# Reshaping a minibinder against a bacterial Trm112 family protein

The target was a bacterial Trm112 family protein, possibly a single domain of it, and the starting design was a helical minibinder of 92 residues.

Target sequence: MDRKLLDILCCPTSKHPLALLGSSELDRVNRAIIAGGVVRADGSPQADTIKEGLITRDHKLLYRVDDGIPVLLADEAIATTQIADFAR

Starting design: SKEKKEKKVEAFAESMYDKLMGGPYDPKDLLRYGREYKNDPKGREIYKMVYEVMRKLAKKEIKKAKKEGDKKRLEKAEEILEVAEEMLKELN

Structure prediction before any mutation:
């Protein structure tokens, strides 16, 4: 995803800025997805690994990017509490 | 599916619209993003859909801002509409 787009995107719930997940954070997210048990805000499972993700400034919620489209739907947000060692 | 893609694109466009309306950002920055995907068929399709949503949102806001007498929101929404219409012409 074009990093310049981050300047004009916001969290669908808080309207606050989003940042791109770094490679280390993305690896942790994908390891948790592969291990199973990661659910979206609507309770549906996140079964597929993600190639890119966006995260809130407080690092509590992430949103996947599918085929270059940020999935900025509150129902599809992923809480980072489900991801071991995420803040590291 | 086409309906799931449309929903994702709509949310994406709404996020951009909310950011532009709520902050100090220049709507003309949208021209840069649309033009970068002119020769990428997938990106071109996505951004056509984005600008269609932006046009719809801007038209709705123009009506609301006129009724409320909110000159700053009206001016911003008119600028977003102008950019969206320009980009829809360029990407067709």
């Amino acid at each position: 995803m074009d990093r310049k787009l981050l300047d004009i995107l916001c969290c669908p719930t808080s309207k606050h800025p989003l940042a791109l997940l770094g490679s280390s954070e993305l690896d942790r997210v994908n390891r948790a997805i592969i291990a199973g048990g990661v659910v979206r805000a609507d309770g549906s499972p996140q079964a597929d690994t993600i190639k890119e993700g966006l995260i809130t400034r407080d690092h509590k919620l992430l949103y996947r990017v599918d085929d270059g489209i940020p999935v900025l739907l509150a129902d599809e947000a992923i809480a980072t509490t489900q991801i071991a060692d995420f803040a590291r | 599916s086409k309906e799931k893609k449309e929903k994702k694109v709509e949310a994406f466009a709404e996020s951009m619209y909310d950011k532009l309306m709520g902050g100090p950002y220049d709507p003309k920055d949208l021209l840069r993003y649309g033009r970068e995907y002119k020769n990428d068929p997938k990106g071109r399709e996505i951004y056509k859909m984005v600008y269609e949503v932006m046009r719809k949102l801007a038209k709705k806001e123009i009506k609301k801002a006129k009724k409320e007498g909110d000159k700053k929101r009206l001016e911003k929404a008119e600028e977003i509409l102008e950019v969206a219409e320009e980009m829809l012409k360029e990407l067709n």

All structures and binding outcomes described here were computed, not measured.

The binder lay against the target mainly through helix 1. Its F12 rested on target L9, I69 and P70, its A11 on target L72 and L73, and its M16 and K19 on target I8. Binder S15 hydrogen-bonded to the backbone of target C10, while binder K8 and D18 formed salt bridges with target D66 and K15, respectively. On helix 2, Y33 covered target K4 and L5, and E36 sat near the like-charged target D2.

Each round altered the incumbent, the best design so far. Residues below are the binder's unless labelled as the target's.

## Round 1

R32->Y, on helix 2, made the design less likely to bind, by the model. Neither arginine nor tyrosine kept a steady hold on the target, so the contacts did not explain the decline. The starting design remained the incumbent.

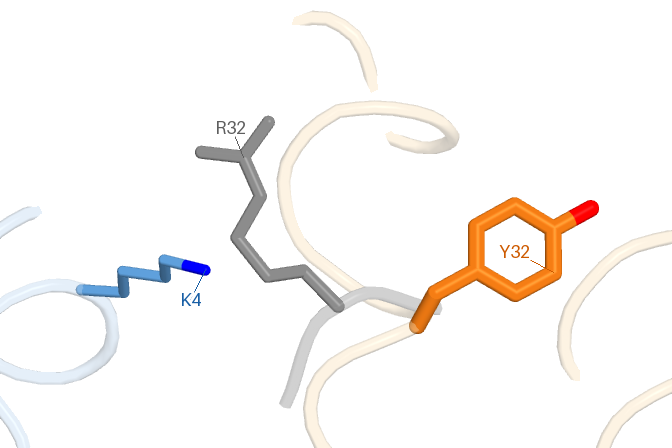
R32->Y near target K4, with the old side chain in gray, the new one in orange and target residues in blue. The close-ups each come from a single predicted structure, whose polar contacts are dashed; a bond that most other predictions lack is treated as absent in the text.

## Round 2

With K7->S, Y33->K and Y37->Q, the model judged binding less likely. No reliable pose emerged. Previously, K7 had leaned on target L73, Y33 on target K4 and L5, and Y37 had grazed target D2. Shortening K7 or placing a positive charge beside target K4 may have hurt. The changes were dropped.

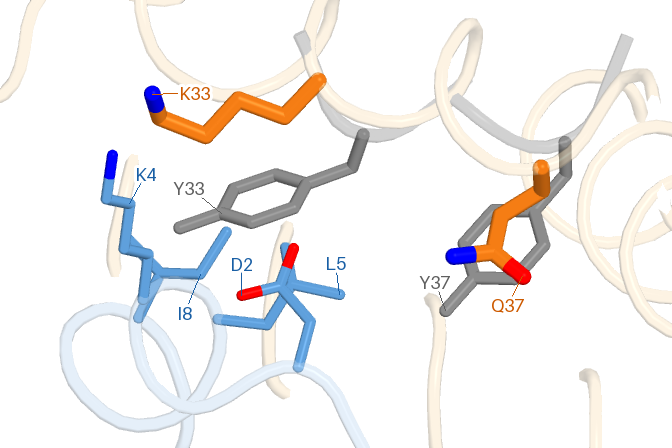
Y33->K and Y37->Q with target D2, K4, L5 and I8.

## Round 3

K19->R, R32->Y and Y33->I together raised the predicted likelihood of binding. On helix 1, K19 had touched only target I8. Arginine also reached target L9, C10 and P17 and hydrogen-bonded to the backbone of target D7, as suits its broad, donor-rich tip. I33 kept target L5, Y32 still had no steady partner, and S15 gained target L72. Arginine was a plausible but untested cause of the gain. All three changes were carried forward.

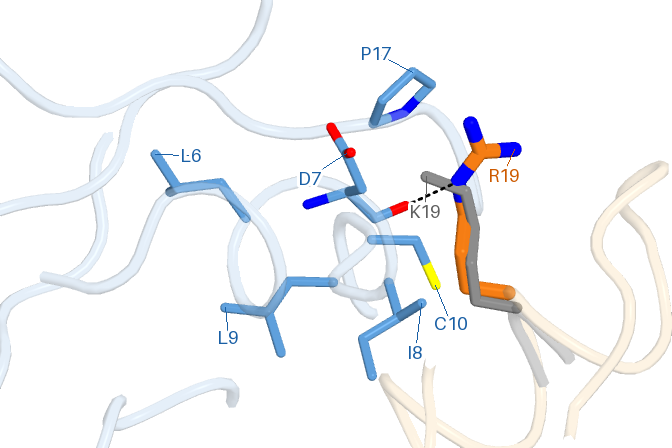
K19->R with target D7, I8, L9, C10 and P17.

## Round 4

D70->N left the design about as likely to bind, by the model. This loop position had no lasting target contact with or without its charge, and the incumbent stayed.

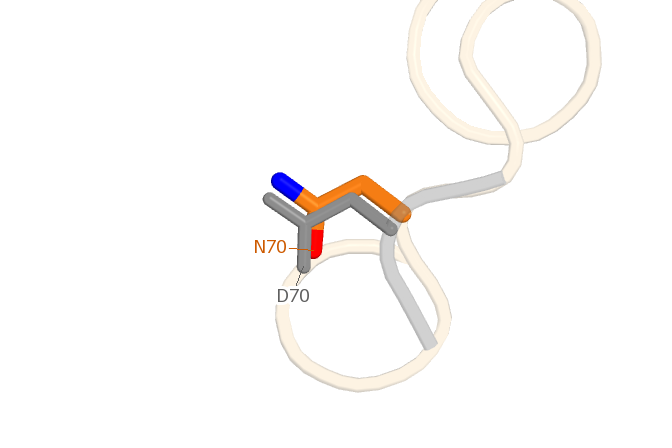
D70->N, with no target residue close enough to draw.

## Round 5

The combination of V9->I, A11->F and L30->E was far less likely to bind in the model, which could not place it with confidence. The original residues had met target I69, L72 and L73, and I8, respectively. Phenylalanine may have crowded the leucines, or glutamate may have suited its nonpolar neighbour poorly. None was kept.

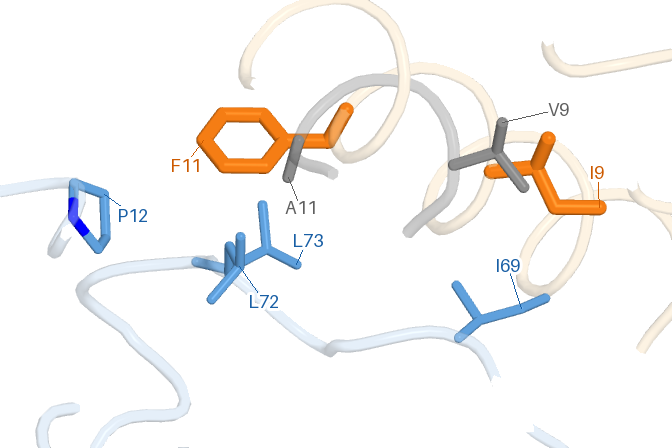
A11->F and V9->I with target I69, L72 and L73.

## Round 6

After A11->G, I33->P and E36->D, the computed chance of binding was about the same. G11 only brushed target L72 and L73, and P33 lost target L5. However, D36 no longer sat close to target D2, and Y25 gained a hydrogen bond to the backbone of target D7. Losses and gains may have cancelled. The incumbent was retained.

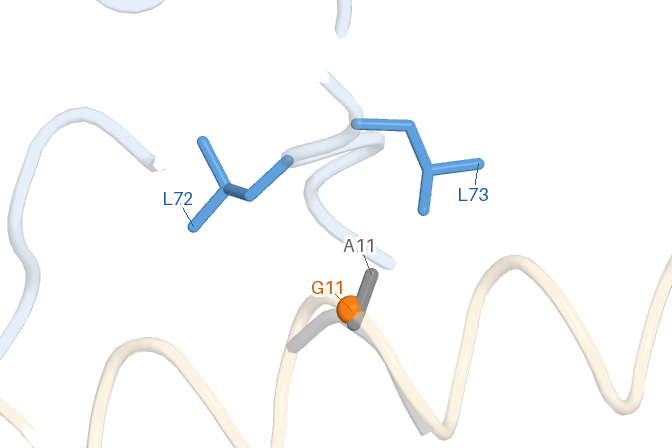
A11->G beside target L72 and L73.

## Round 7

K8->R, A11->N and Y47->W made binding far less likely, by the model. R8 preserved lysine's contacts, including the bridge to target D66. N11 kept target L73 but lost L72, and W47 lost a faint touch on target L5. Although Y25 gained target I8, K5 and V9 left target I69, and K7 left target L73. A larger, polar residue at 11 may have displaced this end of helix 1. The set was discarded.

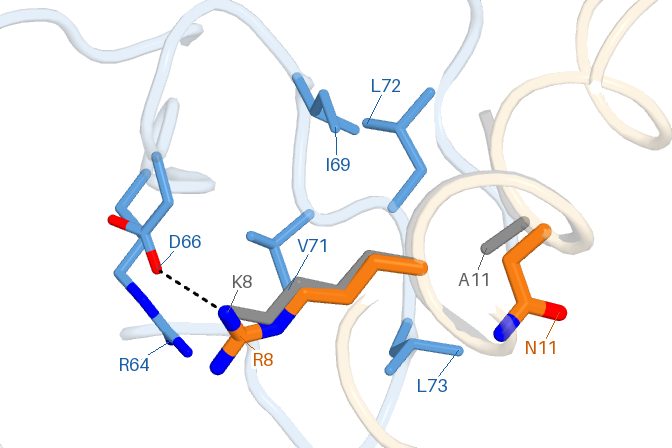
K8->R and A11->N with target R64, D66, V71, L72 and L73.

## Round 8

The model rated K8->H, F12->Y and S15->W far less likely to bind. H8 escaped the like-charged target R64 but gave up the bridge to target D66. Y12 lost target L5 and L9. W15 spread over those leucines but lacked serine's hydrogen bond to target C10. D18 lost its salt bridge, and R19's backbone bond moved from target D7 to I8. Extra bulk seemed to rearrange the interface, and the incumbent stood.

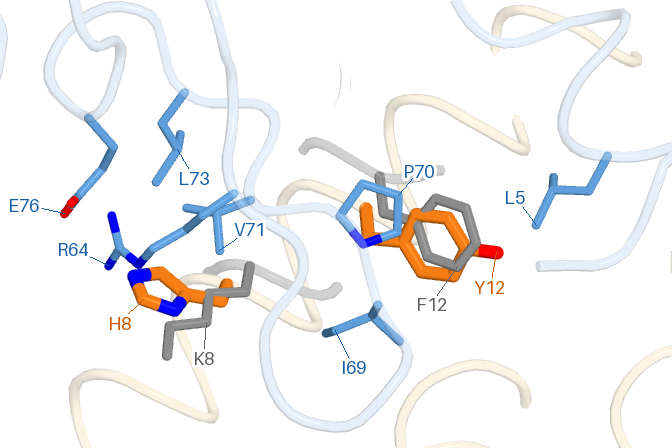
K8->H and F12->Y with target L5, R64, I69, P70 and V71.

## Round 9

S15->K, M16->Q and R19->K left the design far less likely to bind, by the model, and without a dependable pose. The changes removed the serine and arginine that bonded to the target backbone, and put a polar amide where methionine had covered target L5 and I8. Any of these could have mattered, and all were rejected.

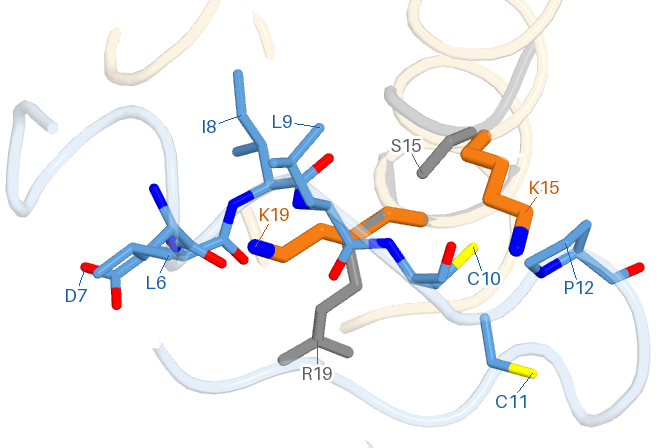
R19->K and S15->K with target D7, I8, L9 and C10, the variant laid onto the earlier design's pose.

## Round 10

Predicted binding became far less likely with A11->I, F12->L and I33->V. The bound arrangement was again uncertain. F12 had spanned target L5, L9, I69 and P70, which leucine might not manage. Branched isoleucine may also have been too large beside target L72 and L73, while valine shortened the side chain facing target L5. The incumbent was unchanged.

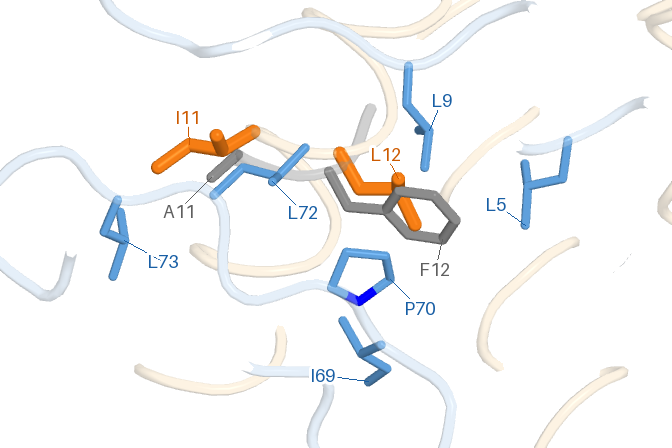
F12->L and A11->I with target L5, L9, I69, P70, L72 and L73.

## Round 11

S15->T, L20->M and I46->V produced a design far less likely to bind, by the model. Threonine retained a hydroxyl but lost the bond to target C10, perhaps because its methyl group hindered the fit. M20 let go of target I8, while V46 still met target I69. R19 lost its bond to target D7 and its contacts with target L9 and P17. None of the changes survived.

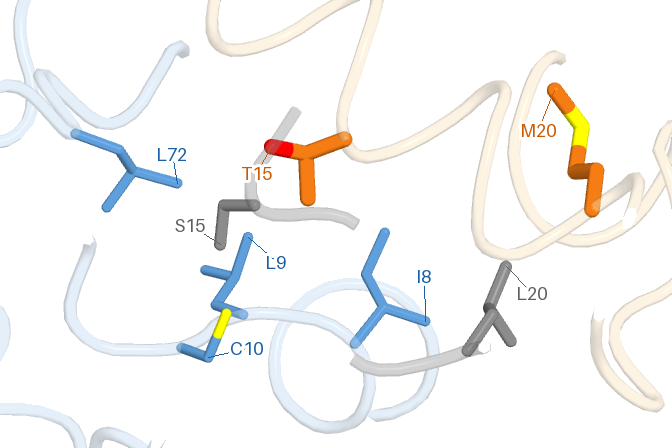
S15->T and L20->M with target I8, L9, C10 and L72.

## Round 12

With Y25->Q alone, the design was more likely to bind, by the model. In the loop after helix 1, tyrosine had only skimmed target D7, whereas glutamine settled against target I8. The slimmer, flexible side chain may have fitted this edge more easily. Contact alone was an incomplete explanation, since Y25 had also reached target I8 in rounds 7 and 11. Q25 joined the incumbent.

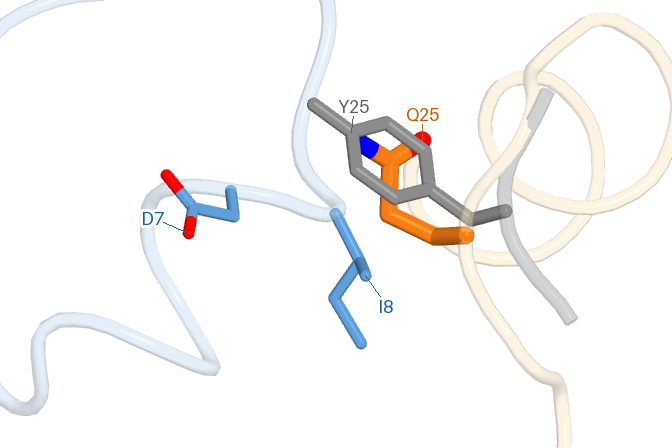
Y25->Q beside target D7 and I8.

## Round 13

Y51->F, on helix 3, made little difference to the modelled likelihood of binding. Neither ring engaged the target steadily, so removing the hydroxyl cost no contact. It was not adopted.

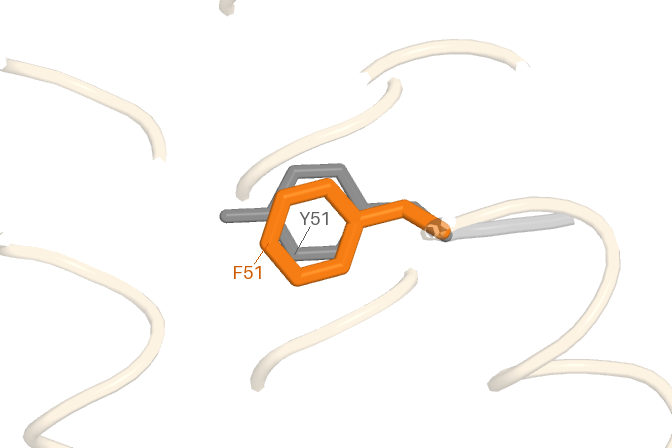
Y51->F, with no target residue near enough to show.

## Round 14

F12->H by itself made the design far less likely to bind, according to the model. Histidine kept target L5 and P70 but lost L9 and I69. Its smaller, more polar ring probably filled this hydrophobic patch poorly. As the only change, it tied the large decline to position 12, and phenylalanine stayed.

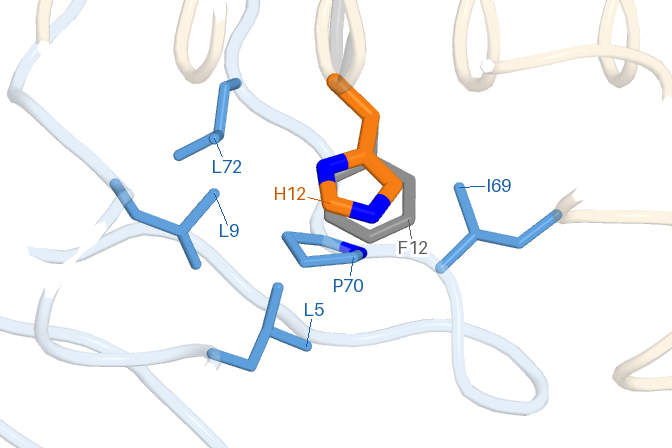
F12->H with target L5, L9, I69 and P70.

## Round 15

For F12->L, R19->Y and Y32->H, binding was predicted to be far less likely. Like histidine, L12 lost target L9 and I69. Y19 preserved the backbone bond to target D7 and the packing on target I8, L9 and C10, while H32 loosened the contact tyrosine had by now made with target K4. K5 and V9 also slipped off target I69. Round 14 made position 12 the leading suspect. The incumbent held.

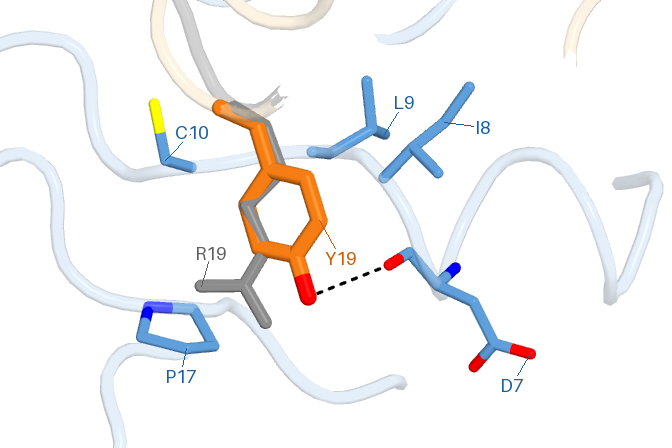
R19->Y with target D7, I8, L9, C10 and P17.

## Round 16

E36->K, D70->N and R73->A made the design more likely to bind, by the model. Lysine replaced the like-charge pairing with target D2 with a salt bridge. Y32 gained a hydrogen bond to that same aspartate, though I33 lost contact with target K4. N70 and A73, the latter on helix 4, had no steady target partners. The charge reversal was the likeliest contributor, but it was never tested alone. All three were kept.

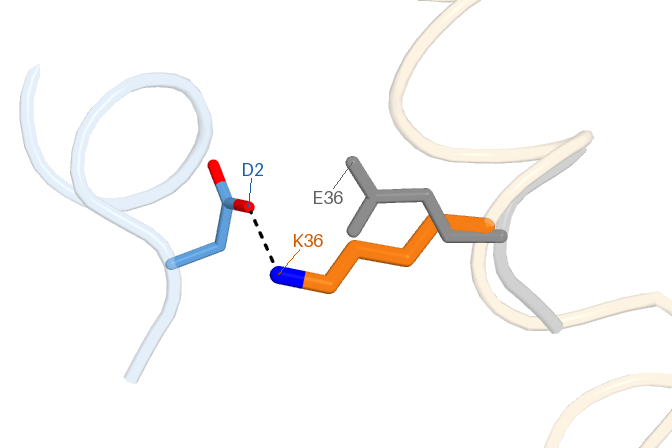
E36->K beside target D2.

## The final design

The best design overall came from round 16 and carried K19->R, Y25->Q, Y32 in place of R32, Y33->I, E36->K, D70->N and R73->A. By the model, it was far more likely to bind than the start, and its interface was confidently predicted.

Final design: SKEKKEKKVEAFAESMYDRLMGGPQDPKDLLYIGRKYKNDPKGREIYKMVYEVMRKLAKKEIKKAKKEGNKKALEKAEEILEVAEEMLKELN

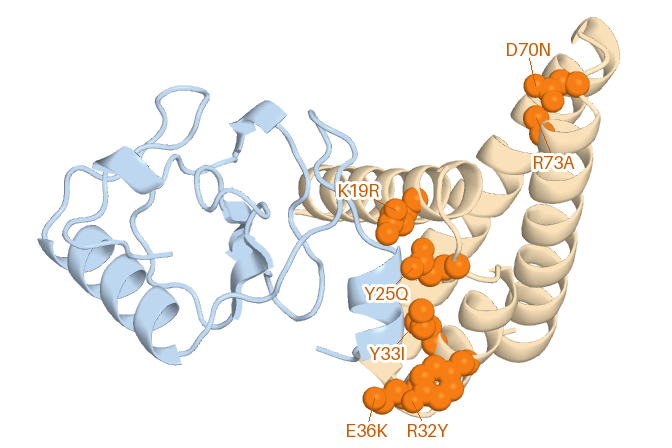
The whole final complex, with the target in pale blue, the binder in pale orange and side chains differing from the start as orange spheres.

## What this target wants

The predictions favored an interface carried by helix 1, with phenylalanine at 12 spanning target L5, L9, I69 and P70. They also favored small residues at 11, beside target L73, and at 15, where serine bonded to the backbone of target C10. Nonpolar M16, L20 and I33 covered target I8, and arginine at 19 combined packing with a backbone bond to target D7.

Around that core, the favored design had glutamine at 25 and complementary charges: K8 with target D66, D18 with target K15, D29 with target K4, K36 with target D2, and K42 with target D67.

The predictions argued most directly against replacing F12 with a smaller, polar ring. Enlarging positions 11 or 15, or making 16 or 30 polar, also accompanied large predicted declines, though only in combination with other changes.